Side-chain swaps in a nanobody directed at a Prolixibacteraceae helicase

The target was a superfamily II DNA or RNA helicase from Prolixibacteraceae, or possibly one domain of it: MKDDNGWEIVSTYSTKEAVDDGFLVKVDSKASEEAGIKFPVYLTRAAWDKYVEVPKGMEQLQNVSGRLWDVLYMFAFHARNVSSNFLQYDFISYLPDEGNWEPNEKLETPENRLNRLVTLKAVIQAQDFDDPSPAIFIMKPNED

The starting binder was a nanobody: EVQLVESGGGLVQAGGSLRLSCVASGINVEDNLLAWYRQPPGNERDWVATIQGDLKFYADSVKGRFTVSRDNAKNTLYLQMNSLEPEDTATYYCWDTDNKIWGQGTLVTVSS

The predicted pose of the binder on its target:
Amino acid sequence: MKDDNGWEIVSTYSTKEAVDDGFLVKVDSKASEEAGIKFPVYLTRAAWDKYVEVPKGMEQLQNVSGRLWDVLYMFAFHARNVSSNFLQYDFISYLPDEGNWEPNEKLETPENRLNRLVTLKAVIQAQDFDDPSPAIFIMKPNED
Amino acid sequence: EVQLVESGGGLVQAGGSLRLSCVASGINVEDNLLAWYRQPPGNERDWVATIQGDLKFYADSVKGRFTVSRDNAKNTLYLQMNSLEPEDTATYYCWDTDNKIWGQGTLVTVSS
């Protein structure tokens, strides 16, 4: 809720509030550690819903843990030679061929229209206002 | 008991270099998520660099000038600081994220 000086409230929106409001999903630490990441990891809701949640109709072929692992493992792989708190990386996501393509996605091969080469963005910054520990925030490239 | 002890701070002229060390006991530097922070005089403590395994991340203000590393045999975390500027003047702290433990700090002063 905004106070009488509403722009000050925007400057204090926390990571915890974003998780509670559903804009971020905090990755379970066991899942991130299996991918070799001890940093706290968050995905935006938009990235989670499309690339981690199992698409309708694919429940027998896919599971959340495997899709999450693909996102996290490829981050860790690409981050090894990066000296920045920002990177973009690609991974392959299995998605239904129903015309729901986004700008960060392209066909991996012409023969398999279900495999998309997906670009994600990762930002490394303080976990929250009261926790200076760095955390990893993974999102679609056009997200803030 | 987990303990982190920093050393290597001192007075250096702008453009110079220093290497800070953080000797750990009670943990393995190879396994833990470790970081360097700094507190400029009269200011809040700022993140500088973090290392976990092969993953290394740096604050934008130090990228290209500072390098974090470790020596597992000596159980020591390092911060190599090159091309130092007066705004790098601060007390530098080693931080173990897993145990939430700070070292005592080592003062770096960069003169014009």
């Amino acid at each position: 809720m905004k106070d009488d000086n509403g722009w000050e409230i925007v400057s204090t929106y926390s990571t915890k509030e974003a998780v509670d409001d559903g804009f971020l999903v905090k990755v379970d630490s066991k899942a991130s550690e299996e991918a070799g990441i001890k940093f706290p990891v968050y995905l935006t809701r938009a990235a989670w819903d499309k690339y981690v949640e199992v698409p309708k109709g694919m429940e027998q072929l896919q599971n959340v843990s495997g899709r999450l692992w693909d996102v996290l493992y490829m981050f860790a792989f690409h981050a090894r030679n990066v000296s920045s708190n920002f990177l973009q990386y690609d991974f392959i996501s299995y998605l239904p061929d129903e015309g729901n393509w986004e700008p960060n996605e392209k066909l991996e091969t012409p023969e398999n229209r279900l495999n998309r080469l997906v670009t994600l963005k990762a930002v490394i910054q303080a976990q929250d206002f009261d926790d200076p520990s760095p955390a990893i925030f993974i999102m679609k490239p056009n997200e803030d | 008991e987990v303990q982190l002890v920093e050393s290597g701070g001192g007075l250096v002229q702008a453009g110079g270099s220093l290497r800070l060390s953080c000797v750990a006991s009670g943990i393995n530097v190879e396994d833990n998520l470790l970081a360097w922070y700094r507190q400029p005089p009269g200011n809040e403590r700022d993140w500088v660099a973090t290392i976990q395994g092969d993953l290394k991340f740096y604050a934008d203000s130090v990228k290209g000038r500072f390098t974090v590393s470790r020596d597992n045999a000596k159980n020591t975390l390092y911060l190599q600081m090159n091309s130092l500027e007066p705004e790098d003047t601060a007390t530098y702290y080693c931080w173990d994220t897993d145990n939430k433990i700070w070292g005592q700090g080592t003062l770096v002063t960069v003169s014009s």

All structures and binding outcomes described here were computed, and none was measured.

In the first design, D31S+L33M made the binder stickier toward the target, as modelled. Both CDR1 positions kept their contacts: residue 31 hydrogen-bonded through its backbone to target K38, and residue 33 lay against target K38 and F39. Flexible methionine may have fitted that surface better, but the swaps were not tested separately. This design became the parent.

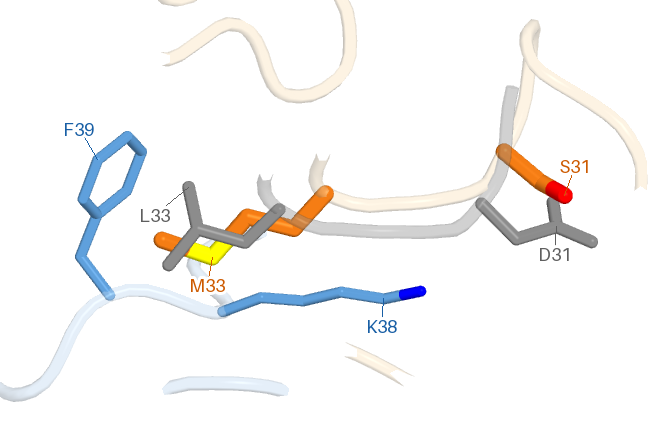
D31S+L33M beside target K38 and F39, with old side chains in gray, new ones in orange and target residues in blue. Each close-up shows one of several predicted models, with close polar atoms joined by dashes; the text counts only contacts that most of the models share.

Following T50D, the complex showed impaired predicted binding, and the parent was retained. Like the threonine, the aspartate at this CDR2 position rested against target F39 and P134. These nonpolar neighbors probably offered little compensation for stripping water from a charged group.

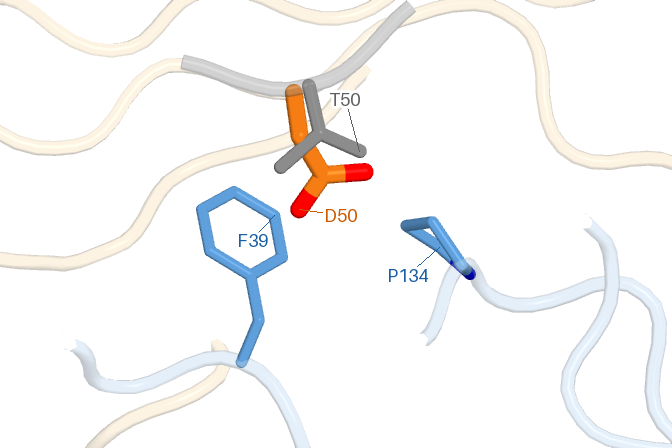
T50D with target F39 and P134.

Computed binding strength for the L55I variant was lower than for the parent. Either isomer at this CDR2 position contacted target F39 and A79, so the contacts did not explain the loss. Isoleucine's branching near the backbone may have suited the loop less well.

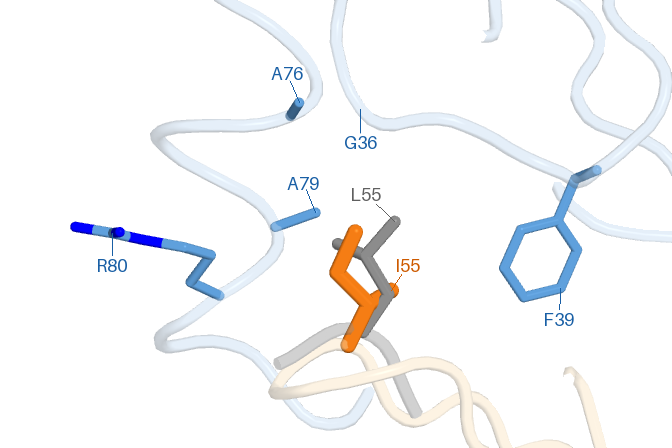
L55I among target G36, F39, A76, A79 and R80.

The CDR2 swap A59Q left the binder no more or less sticky in the prediction, and it was not carried forward. Alanine only grazed target N85, and the longer, polar glutamine did no more.

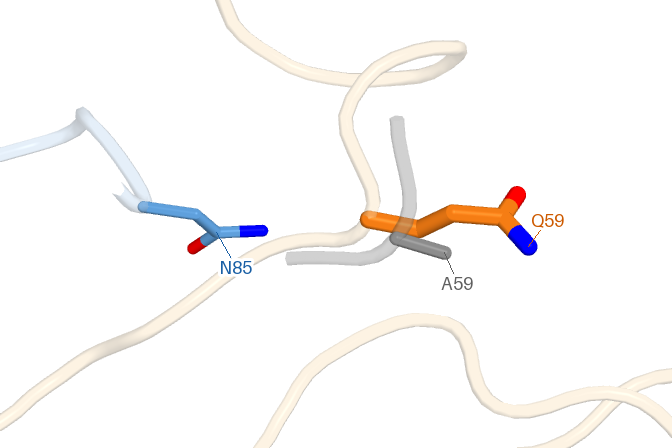
A59Q near target N85.

After F57Y, modelled binding was severely impaired. The parent's phenylalanine, in CDR2, sat against target F39 and I124, whereas the variant could not be placed reliably on the target. Tyrosine adds only a hydroxyl, which suggested that this hydrophobic site lacked either room or a hydrogen-bonding partner for it.

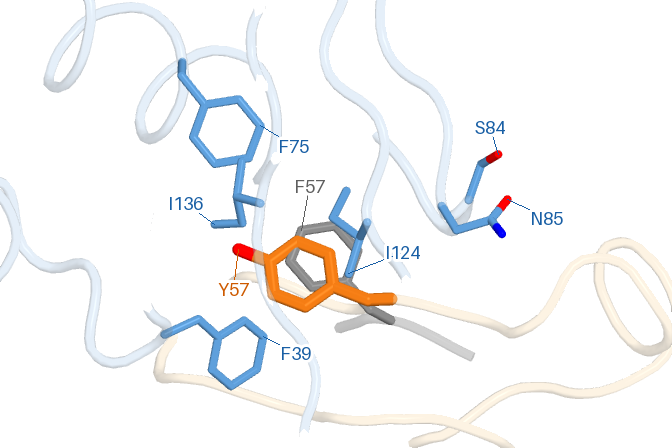
F57Y with target F39, F75, S84, N85, I124 and I136.

Predicted affinity for D54L+L55W fell far below the parent's. In CDR2, D54 had leaned on target R80 and shared a backbone hydrogen bond with target N81, while L55 met target F39 and A79. No dependable bound structure emerged. Removing an acid beside arginine or crowding the site with tryptophan could each have been responsible.

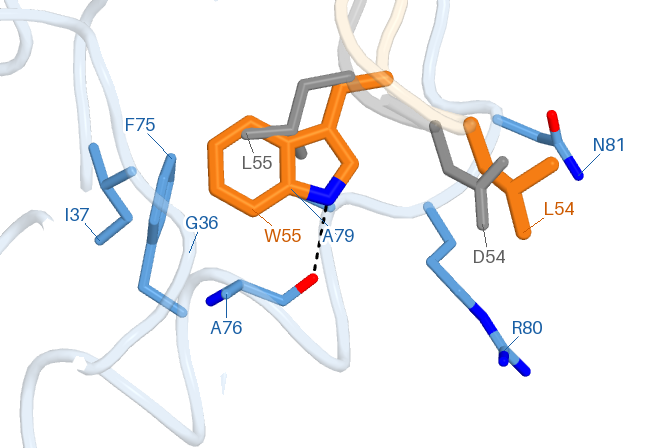
D54L+L55W with target G36, I37, F75, A76, A79, R80 and N81.

The pair F57W+Y58N was predicted to render the binder much less sticky, and its position on the target became uncertain. In the parent, F57 contacted target F39 and I124, and its CDR2 neighbor Y58 lay on target S83 with a backbone hydrogen bond to target N85. The indole may have been too bulky, although its effect could not be separated from that of asparagine.

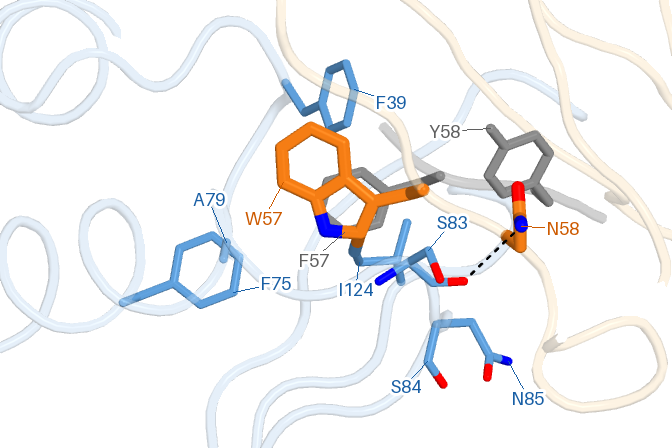
F57W+Y58N with target F39, F75, A79, S83, S84, N85 and I124.

Following L55P+F57A, computed binding deteriorated sharply, with no trustworthy arrangement of the complex. The swaps removed two hydrophobic side chains that together had covered target F39, A79 and I124. Alanine probably left a gap, and proline may also have distorted CDR2.

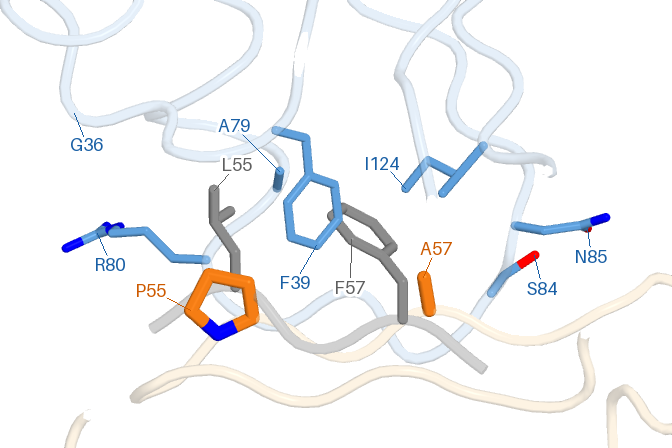
L55P+F57A with target G36, F39, A79, R80, S84, N85 and I124.

Binding strength for D54E+D98G was predicted to be far lower than for the parent. Binder D54 had contacted target R80 and N81, and D98 in CDR3 had formed a salt bridge with target K38. The variant's contacts could not be assigned with confidence. Glutamate preserved a charge while glycine removed one, making the lost bridge a plausible but unproven cause.

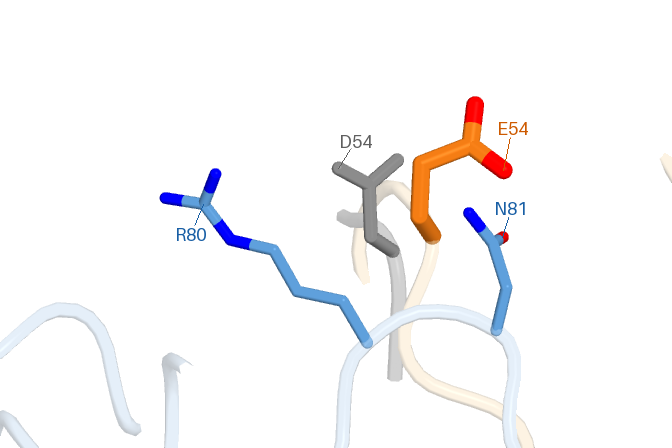
D54E near target R80 and N81, with the variant laid onto the parent's pose.

With K56S, the modelled binder was about as sticky as before, and the parent stood. Both lysine and serine at this CDR2 position merely brushed target V82 and S83. A salt bridge appeared nearby between binder D54 and target R80, without evident net benefit.

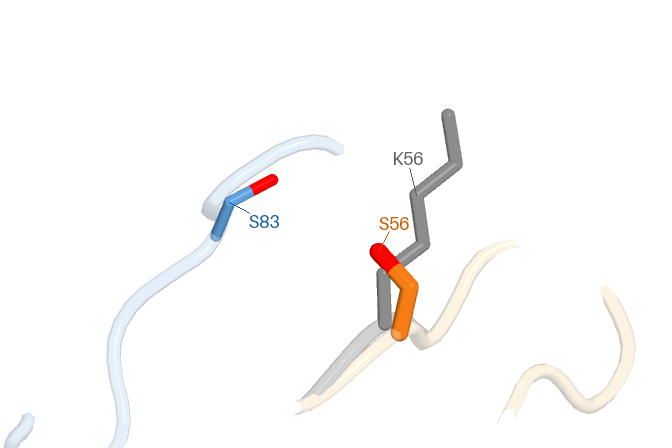
K56S beside target S83.

After S31D+N32Y, the complex showed essentially unchanged predicted binding, and the pair was not adopted. In CDR1, residue 31 kept its hydrogen bond to target K38, as might be expected of a bond made by the backbone. Tyrosine at 32, despite its size, made only the marginal contact with target K38 that asparagine had.

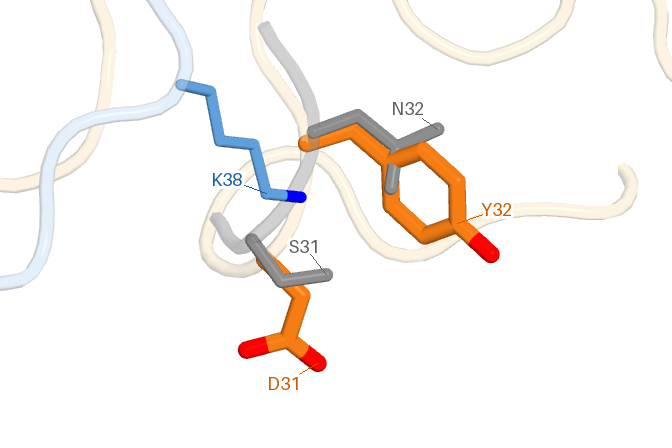
S31D+N32Y beside target K38.

Modelled affinity for T50S+D98W was lower than for the parent, and the binder sat differently on the target. Residue 50 left target F39 and P134 and scarcely reached target Y73. Residue 98 exchanged its salt bridge with target K38 for packing against target Q62, G66, R67 and D70, with hydrogen bonds to D70 and the G66 backbone. The new contacts apparently did not make up for the original arrangement.

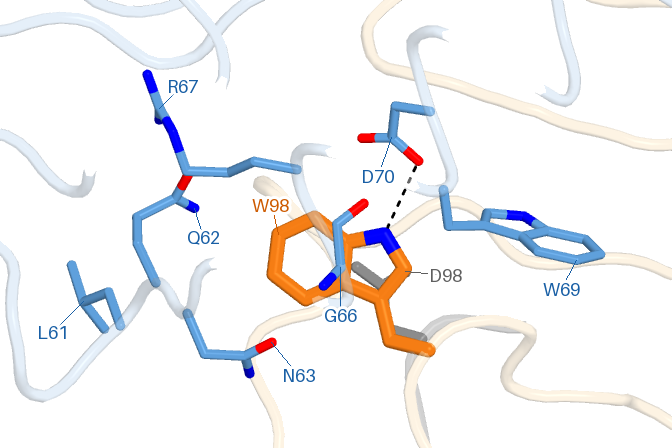
D98W with target L61, Q62, N63, G66, R67, W69 and D70, with the old binder laid onto the new pose.

The single swap Y58K rendered the binder stickier in the prediction. Tyrosine had rested on target S83 and made a backbone hydrogen bond to target N85, whereas lysine only skimmed both, so the contacts did not account for the gain. A flexible, water-compatible side chain may have suited this polar edge. The design, now D31S+L33M+Y58K, became the parent.

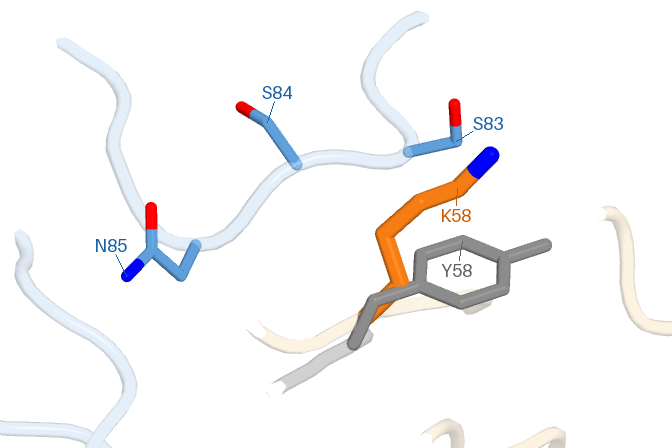
Y58K with target S83, S84 and N85.

Following F57N+K58L, predicted binding was greatly impaired, and no reliable placement was found. Asparagine replaced the ring that had met target F39 and I124 with a small polar group, while leucine put a nonpolar one where lysine had bordered target S83 and N85. The earlier F57Y result pointed toward position 57, though both swaps may have contributed.

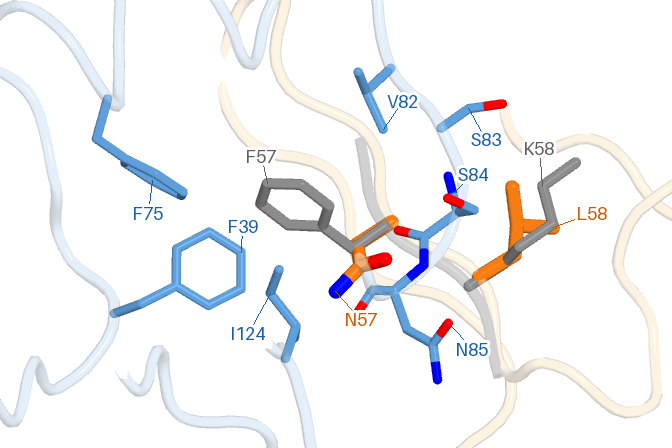
F57N+K58L laid onto the parent's pose, with target F39, F75, V82, S83, S84, N85 and I124.

Computed binding strength for F57L was far below the parent's. Although leucine is also hydrophobic, the contacts with target F39 and I124 gave way to an ill-defined complex. Together with F57Y, this suggested that the site required the size and flat shape of phenylalanine as well as its nonpolar character.

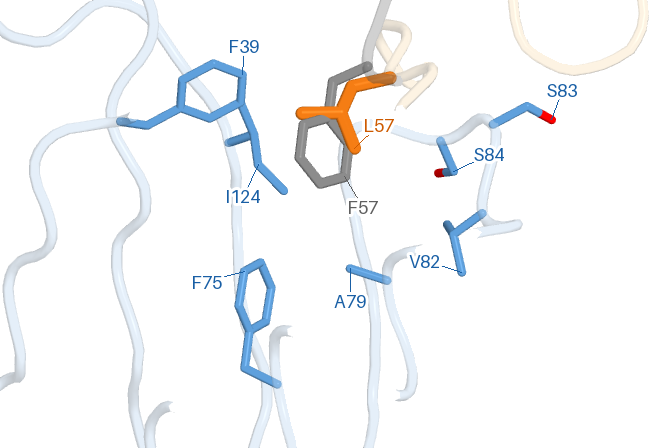
F57L with target F39, F75, A79, V82, S83, S84 and I124.

In the next design, Q52F+D98V made the modelled binder far less sticky and left its binding position unresolved. Q52 in CDR2 had hydrogen-bonded to the backbone of target G36 and K38 and lain against K38 and F39, while binder D98 paired with the charge of K38. Neither nonpolar replacement could supply those polar interactions, and either loss might have mattered.

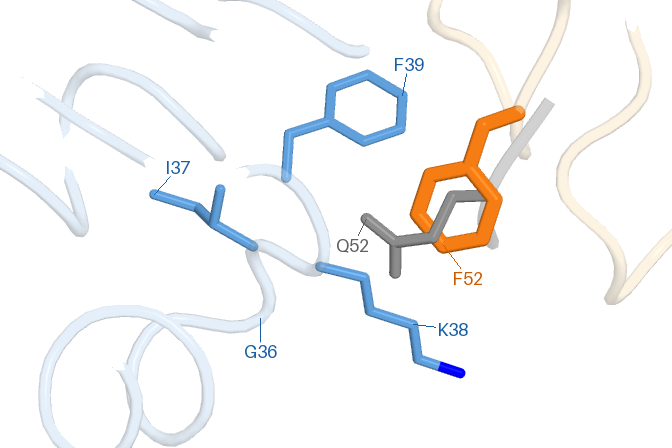
Q52F with target G36, I37, K38 and F39.

Following S31D+D54E, the complex showed improved predicted binding, and both swaps were kept. Residue 31 retained its backbone hydrogen bond to target K38. Residue 54 still lay against target R80 but now also formed a salt bridge with it, perhaps helped by glutamate's longer reach. Elsewhere, binder W47, F57 and K58 gained contacts with target I124, F75 and S84, respectively. Neither swap was isolated, but the result strengthened the suspicion that D98G had driven the earlier loss with D54E+D98G.

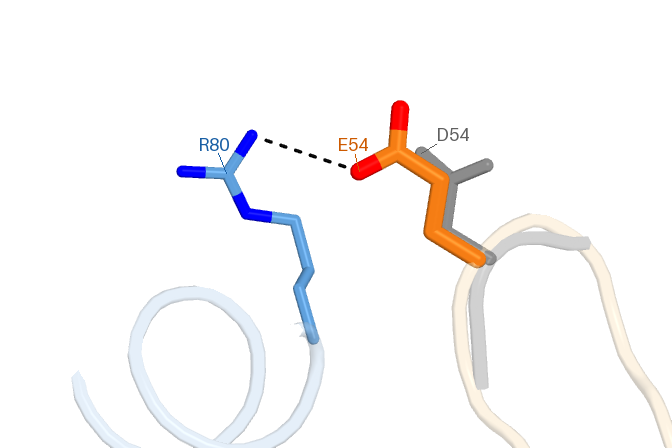
D54E beside target R80.

This design was the best overall, with a confidently modelled interface and far better predicted binding than the starting nanobody. Because position 31 had returned to aspartate, its net changes were L33M+D54E+Y58K: EVQLVESGGGLVQAGGSLRLSCVASGINVEDNMLAWYRQPPGNERDWVATIQGELKFKADSVKGRFTVSRDNAKNTLYLQMNSLEPEDTATYYCWDTDNKIWGQGTLVTVSS

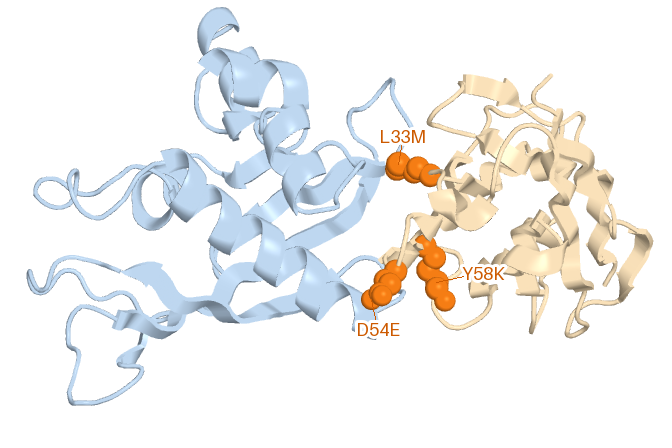
The whole final complex, with the target in pale blue, the binder in pale orange and the side chains that differ from the start as orange spheres.

Overall, the predictions favored a closely fitted, largely hydrophobic surface around target F39. Binder F57 appeared central, finally contacting target F39, F75, A79 and I124, and every design that replaced it fared far worse. Leucine was preferred at binder position 55, against target F39, A76 and A79, and threonine at 50, against target F39. Binder M33 covered target K38 and F39, and framework W47, which was never varied, met target I124 and P134.

Around this core, the predictions favored polar partners: glutamine at binder position 52 for the backbone of target G36 and K38, aspartate at 98 for the charge of target K38, glutamate at 54 for target R80, and lysine at 58 alongside target S83 and S84. Of these, only the lysine was supported by a single swap. Binder positions 32, 56 and 59 tolerated the changes tried without benefit. The predictions argued against placing an acid at 50, reshaping the side chains at 55 or 57, and giving up the polar interactions of 52 and 98.